A tyrosine stands among leucines and valines on the N-terminal helix of the target, a NifU family SUF system FeS assembly protein from Lactobacillaceae. All structures and binding effects here are computed, not measured.

Target: MSLNKLNQLYRAVVLDHASHPHHKNDLADATQSIELHNISCGDDIRVFVKITTNKVEKISFTGNGCTISQASASMMTDALTGVPITKALEECDAFFQLTMGQTVPTTTQNDLGDAAILGSLAAFPARIKCATLAWHAAKTALGGEENEYNNFE

Starting minibinder: QRVYEVTRERKRDVALIAKDIGFSSEEEFRRRYPEFAREIPEGSPARLEFRFPSFSIVLRLEGNTLTFSVEPKEERYRKLVEELYEEVRRAV

That tyrosine, Tyr10, meets binder Phe55. The binder's fourth helix runs along target Leu3 to Asp16, while its loop from Phe52 to Ser54 reaches the region around target Asp114. Each mutant is compared with the reference, the best design so far.

Y77I is expected to hurt binding. Binder Tyr77, on the fourth helix, covers target Leu9, Ala12 and Val13, and with isoleucine the binder cannot be placed reliably. A short, branched side chain probably cannot span that patch.

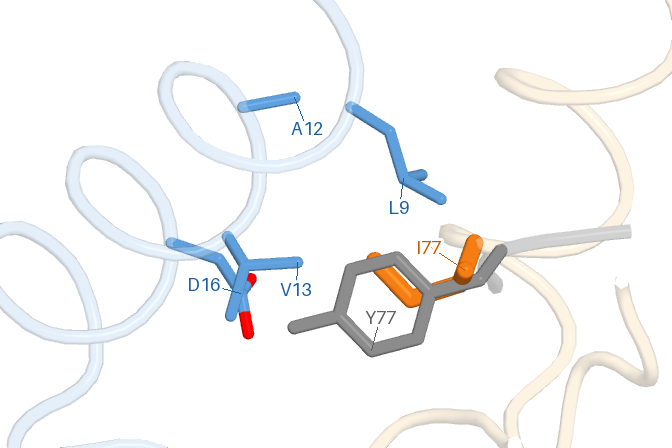
Y77I beside target Leu9, Ala12, Val13 and Asp16, with the old side chain gray, the new one orange and target residues blue. Throughout, dashed lines are the polar contacts of just the one model drawn; the description keeps to bonds found in a majority of the models.

R31L and L84R together are expected to hurt. In the reference, binder Arg31 on the second helix hydrogen-bonds to target Gly101 and Thr103, and binder Leu84 on the fourth rests against target Lys5 and Leu6. The mutant has no dependable pose, and neither replacement can be blamed individually.

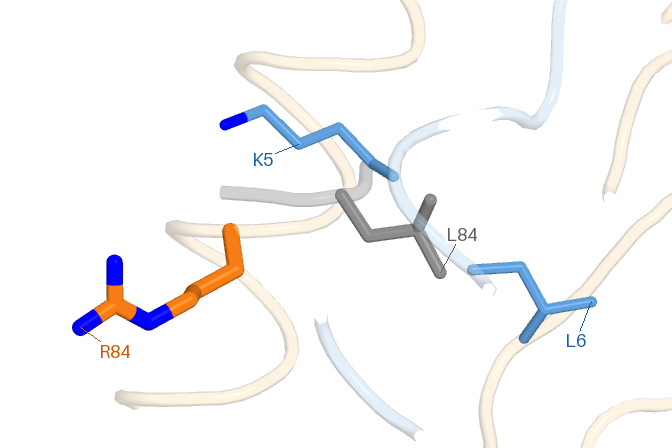
L84R laid onto the earlier pose, with target Lys5 and Leu6.

D20I, in the first helix, is expected to help greatly and becomes the reference. The aspartate lay against target Leu3, which isoleucine only grazes, and binder Arg31 loses its hydrogen bonds to the target. These contacts do not explain the gain, though removing a charge beside a hydrophobic residue may contribute.

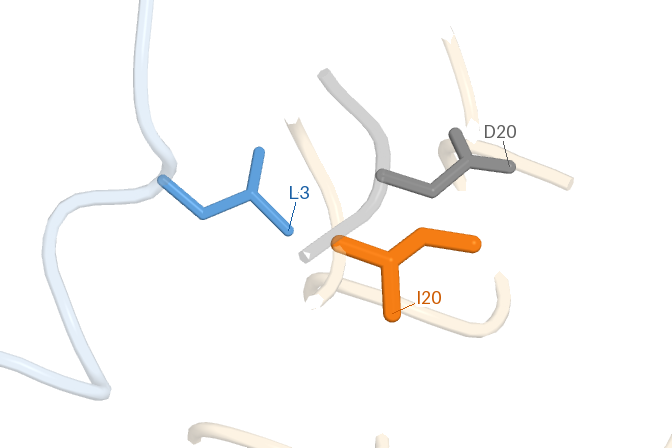
D20I near target Leu3, with the old binder laid onto the new pose.

F55S is expected to hurt badly. Binder Phe55 reaches from the third strand onto target Leu9, Tyr10 and Val13, and the mutant's placement is uncertain. Small, polar serine presumably leaves this hydrophobic surface uncovered.

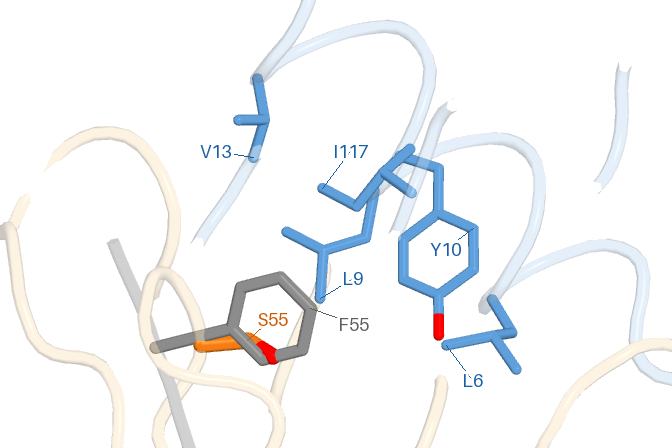
F55S among target Leu6, Leu9, Tyr10, Val13 and Ile117.

In the adjoining loop, S54I is expected to hurt severely. Binder Ser54 touches target Val13 and hydrogen-bonds to target Asp114 through both backbone and side chain. Isoleucine yields no reliable complex, plausibly because it lacks the hydroxyl and needs more room.

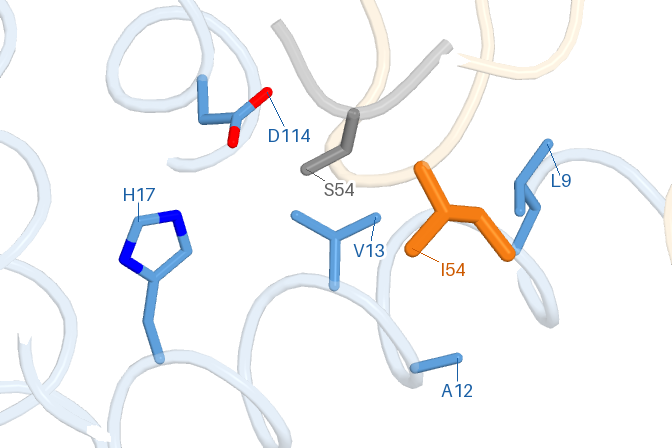
S54I laid onto the earlier pose, near target Val13, His17 and Asp114.

S24I is expected to hurt a great deal. This binder loop serine just brushes target Met1 and Ser2, and isoleucine makes no lasting contact. So little contact does not account for so large an effect.

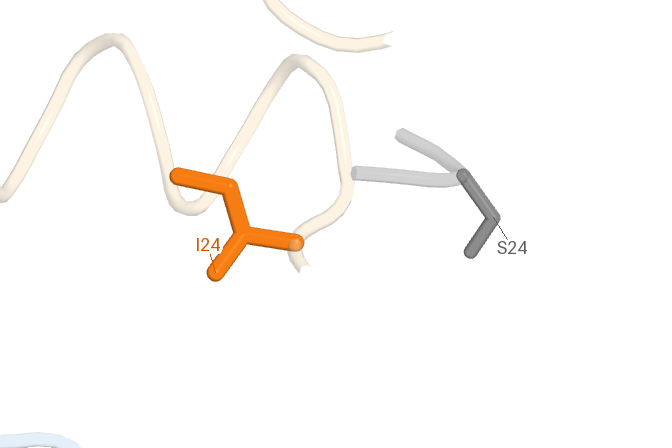
S24I with the old binder laid onto the new pose and no target residue close enough to draw.

F52G is expected to leave binding about the same, so the reference stands. The binder's loop ring lay on target Tyr10, Ala116 and Ile117, whereas glycine only skims Gly113 and Asp114. Binder Glu49 gains packing against target Thr106 and hydrogen bonds to Gln109 and Asn110, which may compensate.

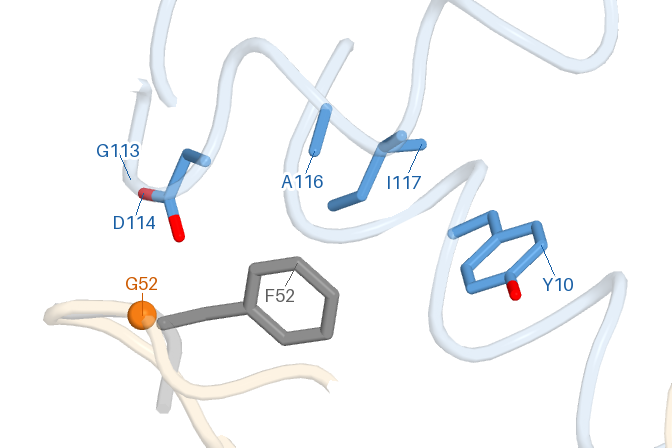
F52G with target Tyr10, Gly113, Asp114, Ala116 and Ile117.

S54E is expected to hurt sharply. The serine that hydrogen-bonds to target Asp114 gives way to a longer, negative side chain, and no trustworthy pose emerges. Repulsion is plausible, but since isoleucine also fares badly, crowding or the lost hydroxyl is the likelier shared cause.

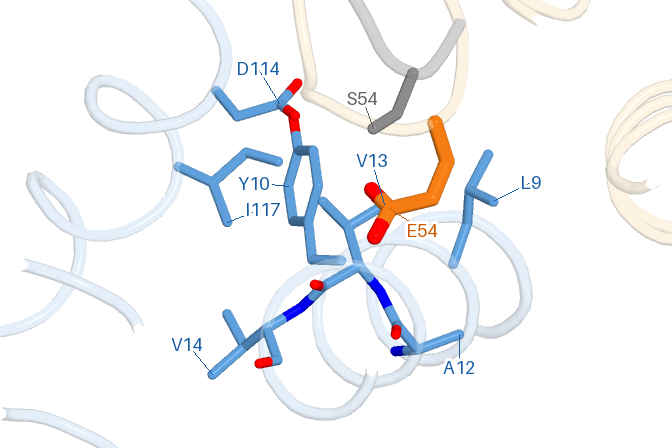
S54E laid onto the earlier pose, near target Tyr10, Val13, Asp114 and Ile117.

R76K, on the fourth helix, is expected to help greatly and is carried forward. Lysine keeps the packing and salt bridge that arginine made with target Asp16, while binder Ala91 newly meets target Leu3. The helix may seat better, but the local contacts offer no explanation.

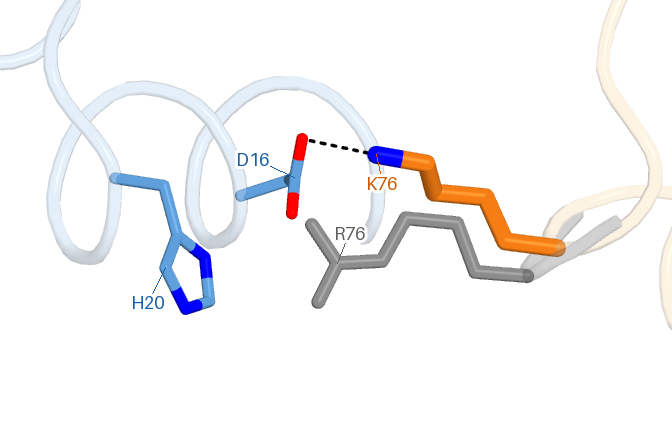
R76K beside target Asp16 and His20.

G22K is expected to hurt badly. The backbone of binder Gly22 hydrogen-bonds to target Asn7, while lysine holds no stable contact. The binder shifts: its Phe36 replaces its Lys19 and Ala91 against target Leu3, and its Phe55 leaves target Leu6. Glycine may allow a loop shape that lysine disfavors.

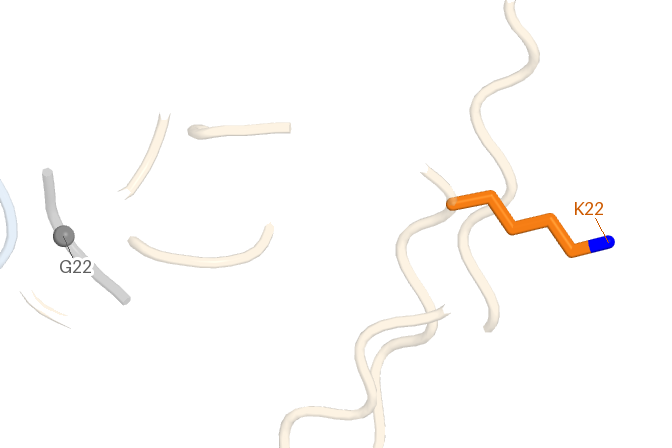
G22K with the old binder laid onto the new pose and no target residue within drawing range.

Little change is expected from R51H, which is not kept. Either side chain at this second-strand position makes only glancing contact with target Asn110. Binder Arg32 gains packing against target Gly101 without evident benefit.

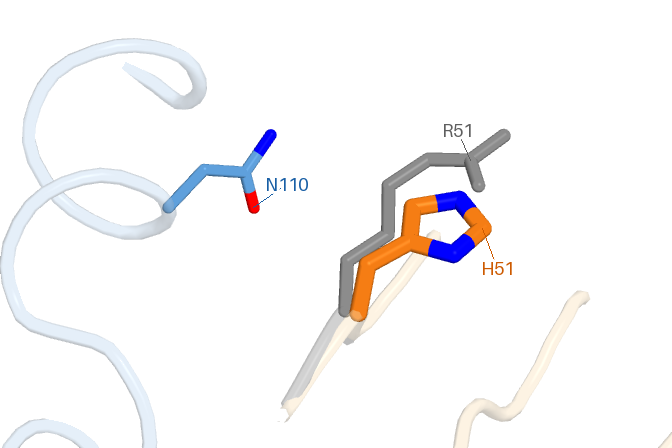
R51H beside target Asn110.

P53R is expected to help and joins the reference. The binder's loop proline sat against target Gly113 and Asp114. Arginine reaches target Asp78 to form a salt bridge, and its backbone hydrogen-bonds to Asp114. Binder Tyr33 also gains a hydrogen bond to target Gln109. Both the positive charge and the backbone NH, which proline lacks, probably suit this acidic patch.

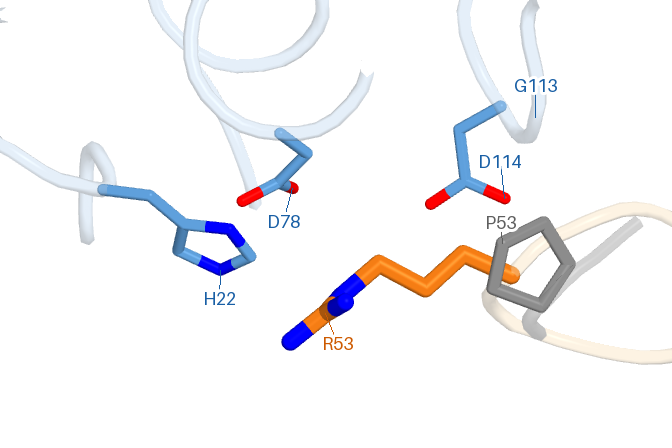
P53R with target His22, Asp78, Gly113 and Asp114.

I21L, in the first helix, is expected to be neutral and is set aside. Both isomers only graze target Leu6. Binder Arg31 loses a hydrogen bond to the backbone of target Gly101, present again in this reference, at no apparent cost.

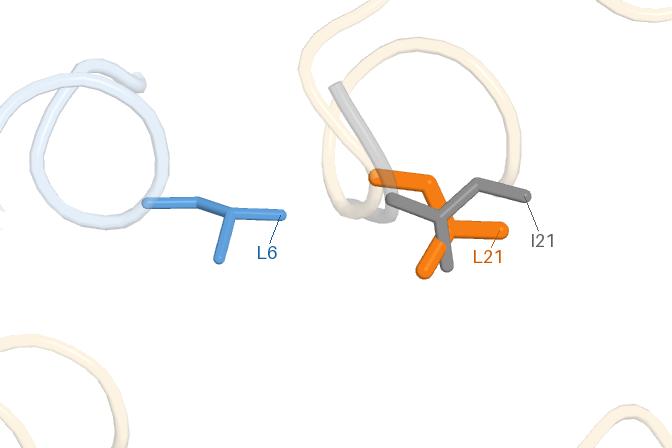
I21L beside target Leu6.

Combined, R53E and Y77R are expected to hurt severely. Binder Glu53 keeps the backbone bond to target Asp114 but loses the Asp78 salt bridge. Binder Arg77 trades a hydrogen bond to target Asp16 for a salt bridge and gives up target Val13. Among other shifts, binder Glu74 comes close to the like-charged Asp16. Charge mismatch and lost aromatic packing could both matter, but their shares cannot be separated.

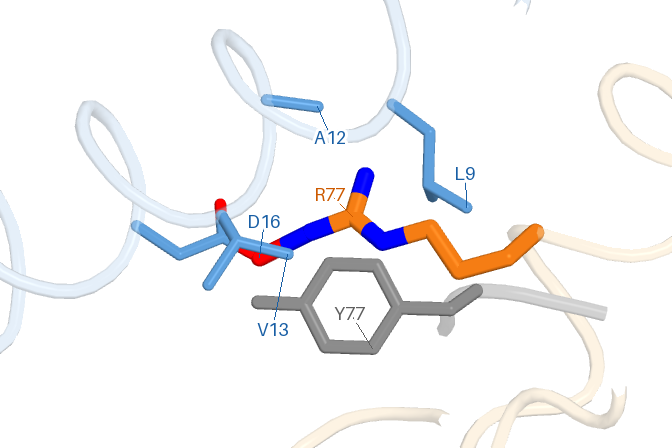
Y77R with target Leu9, Ala12, Val13 and Asp16.

I21L with F50L is expected to help, and both replacements are kept. Binder Leu21 lightly touches target Leu6 and now Tyr10. On the second strand, binder Phe50 skimmed target Gln109 and Asn110, and Leu50 skims Tyr10, Thr106 and Asn110. Binder Gly22 and Arg32 gain backbone bonds to target Asn7 and Gln109, respectively, while binder Arg31, Tyr33 and Phe52 lose contacts. Since I21L alone is neutral, F50L seems necessary for the gain, perhaps by letting its neighbors settle differently.

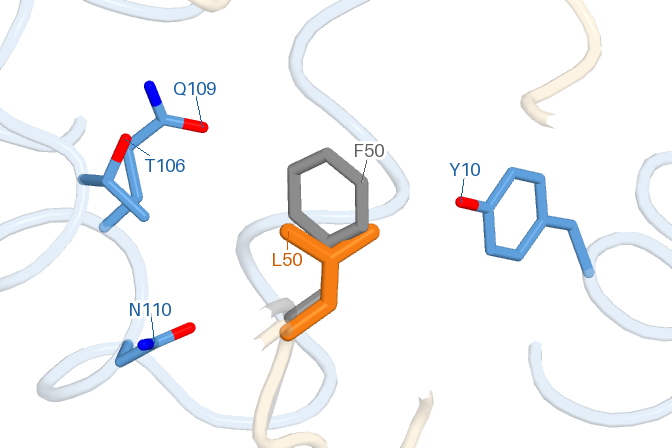
F50L with target Tyr10, Thr106, Gln109 and Asn110.

L50K is expected to make no appreciable difference and is not adopted. Lysine turns leucine's faint contacts into a hydrogen bond to target Tyr10, and binder Tyr33 and Phe52 pick up target Gln109 and Gly113, respectively. Shedding the phenyl ring may therefore matter more here than having leucine specifically.

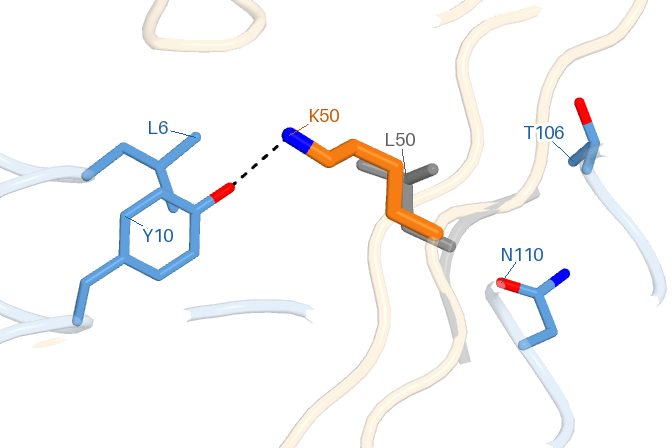
L50K with target Leu6, Tyr10, Thr106 and Asn110.

The best design overall carries D20I, I21L, F50L, P53R and R76K. It is predicted to bind far better than the start, with a confidently modelled interface.

Final minibinder: QRVYEVTRERKRDVALIAKILGFSSEEEFRRRYPEFAREIPEGSPARLELRFRSFSIVLRLEGNTLTFSVEPKEEKYRKLVEELYEEVRRAV

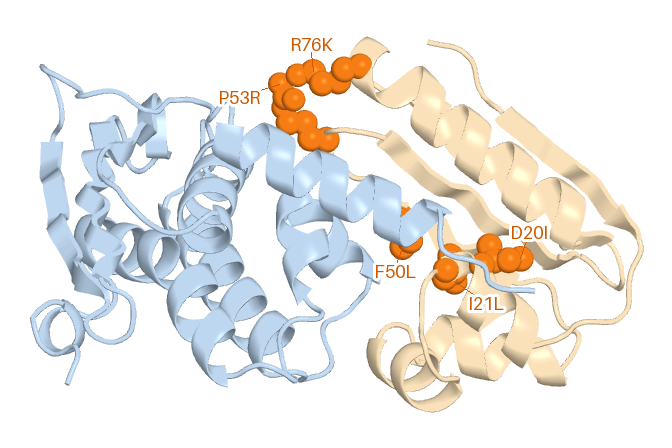
The whole final complex, with the target pale blue, the binder pale orange and side chains that differ from the start as orange spheres.

The predictions favor a binder that covers the target's hydrophobic N-terminal helix, from Leu6 to Val13, with aromatic Phe55 and Tyr77, supported by Leu80 and Leu84. Around this core, they favor partners for the target's aspartates: small, hydrogen-bonding Ser54 for Asp114, Arg53 for Asp78, and Lys76, in preference to arginine, for Asp16. They also prefer isoleucine to aspartate at binder position 20, near target Leu3, and leucine or lysine at position 50 alongside Leu21.

Binder positions 21, 51 and 52 tolerate the replacements tried. The computed results argue against removing the rings at binder positions 55 and 77, enlarging Ser54, or putting bulky side chains in place of the loop residues Gly22 and Ser24.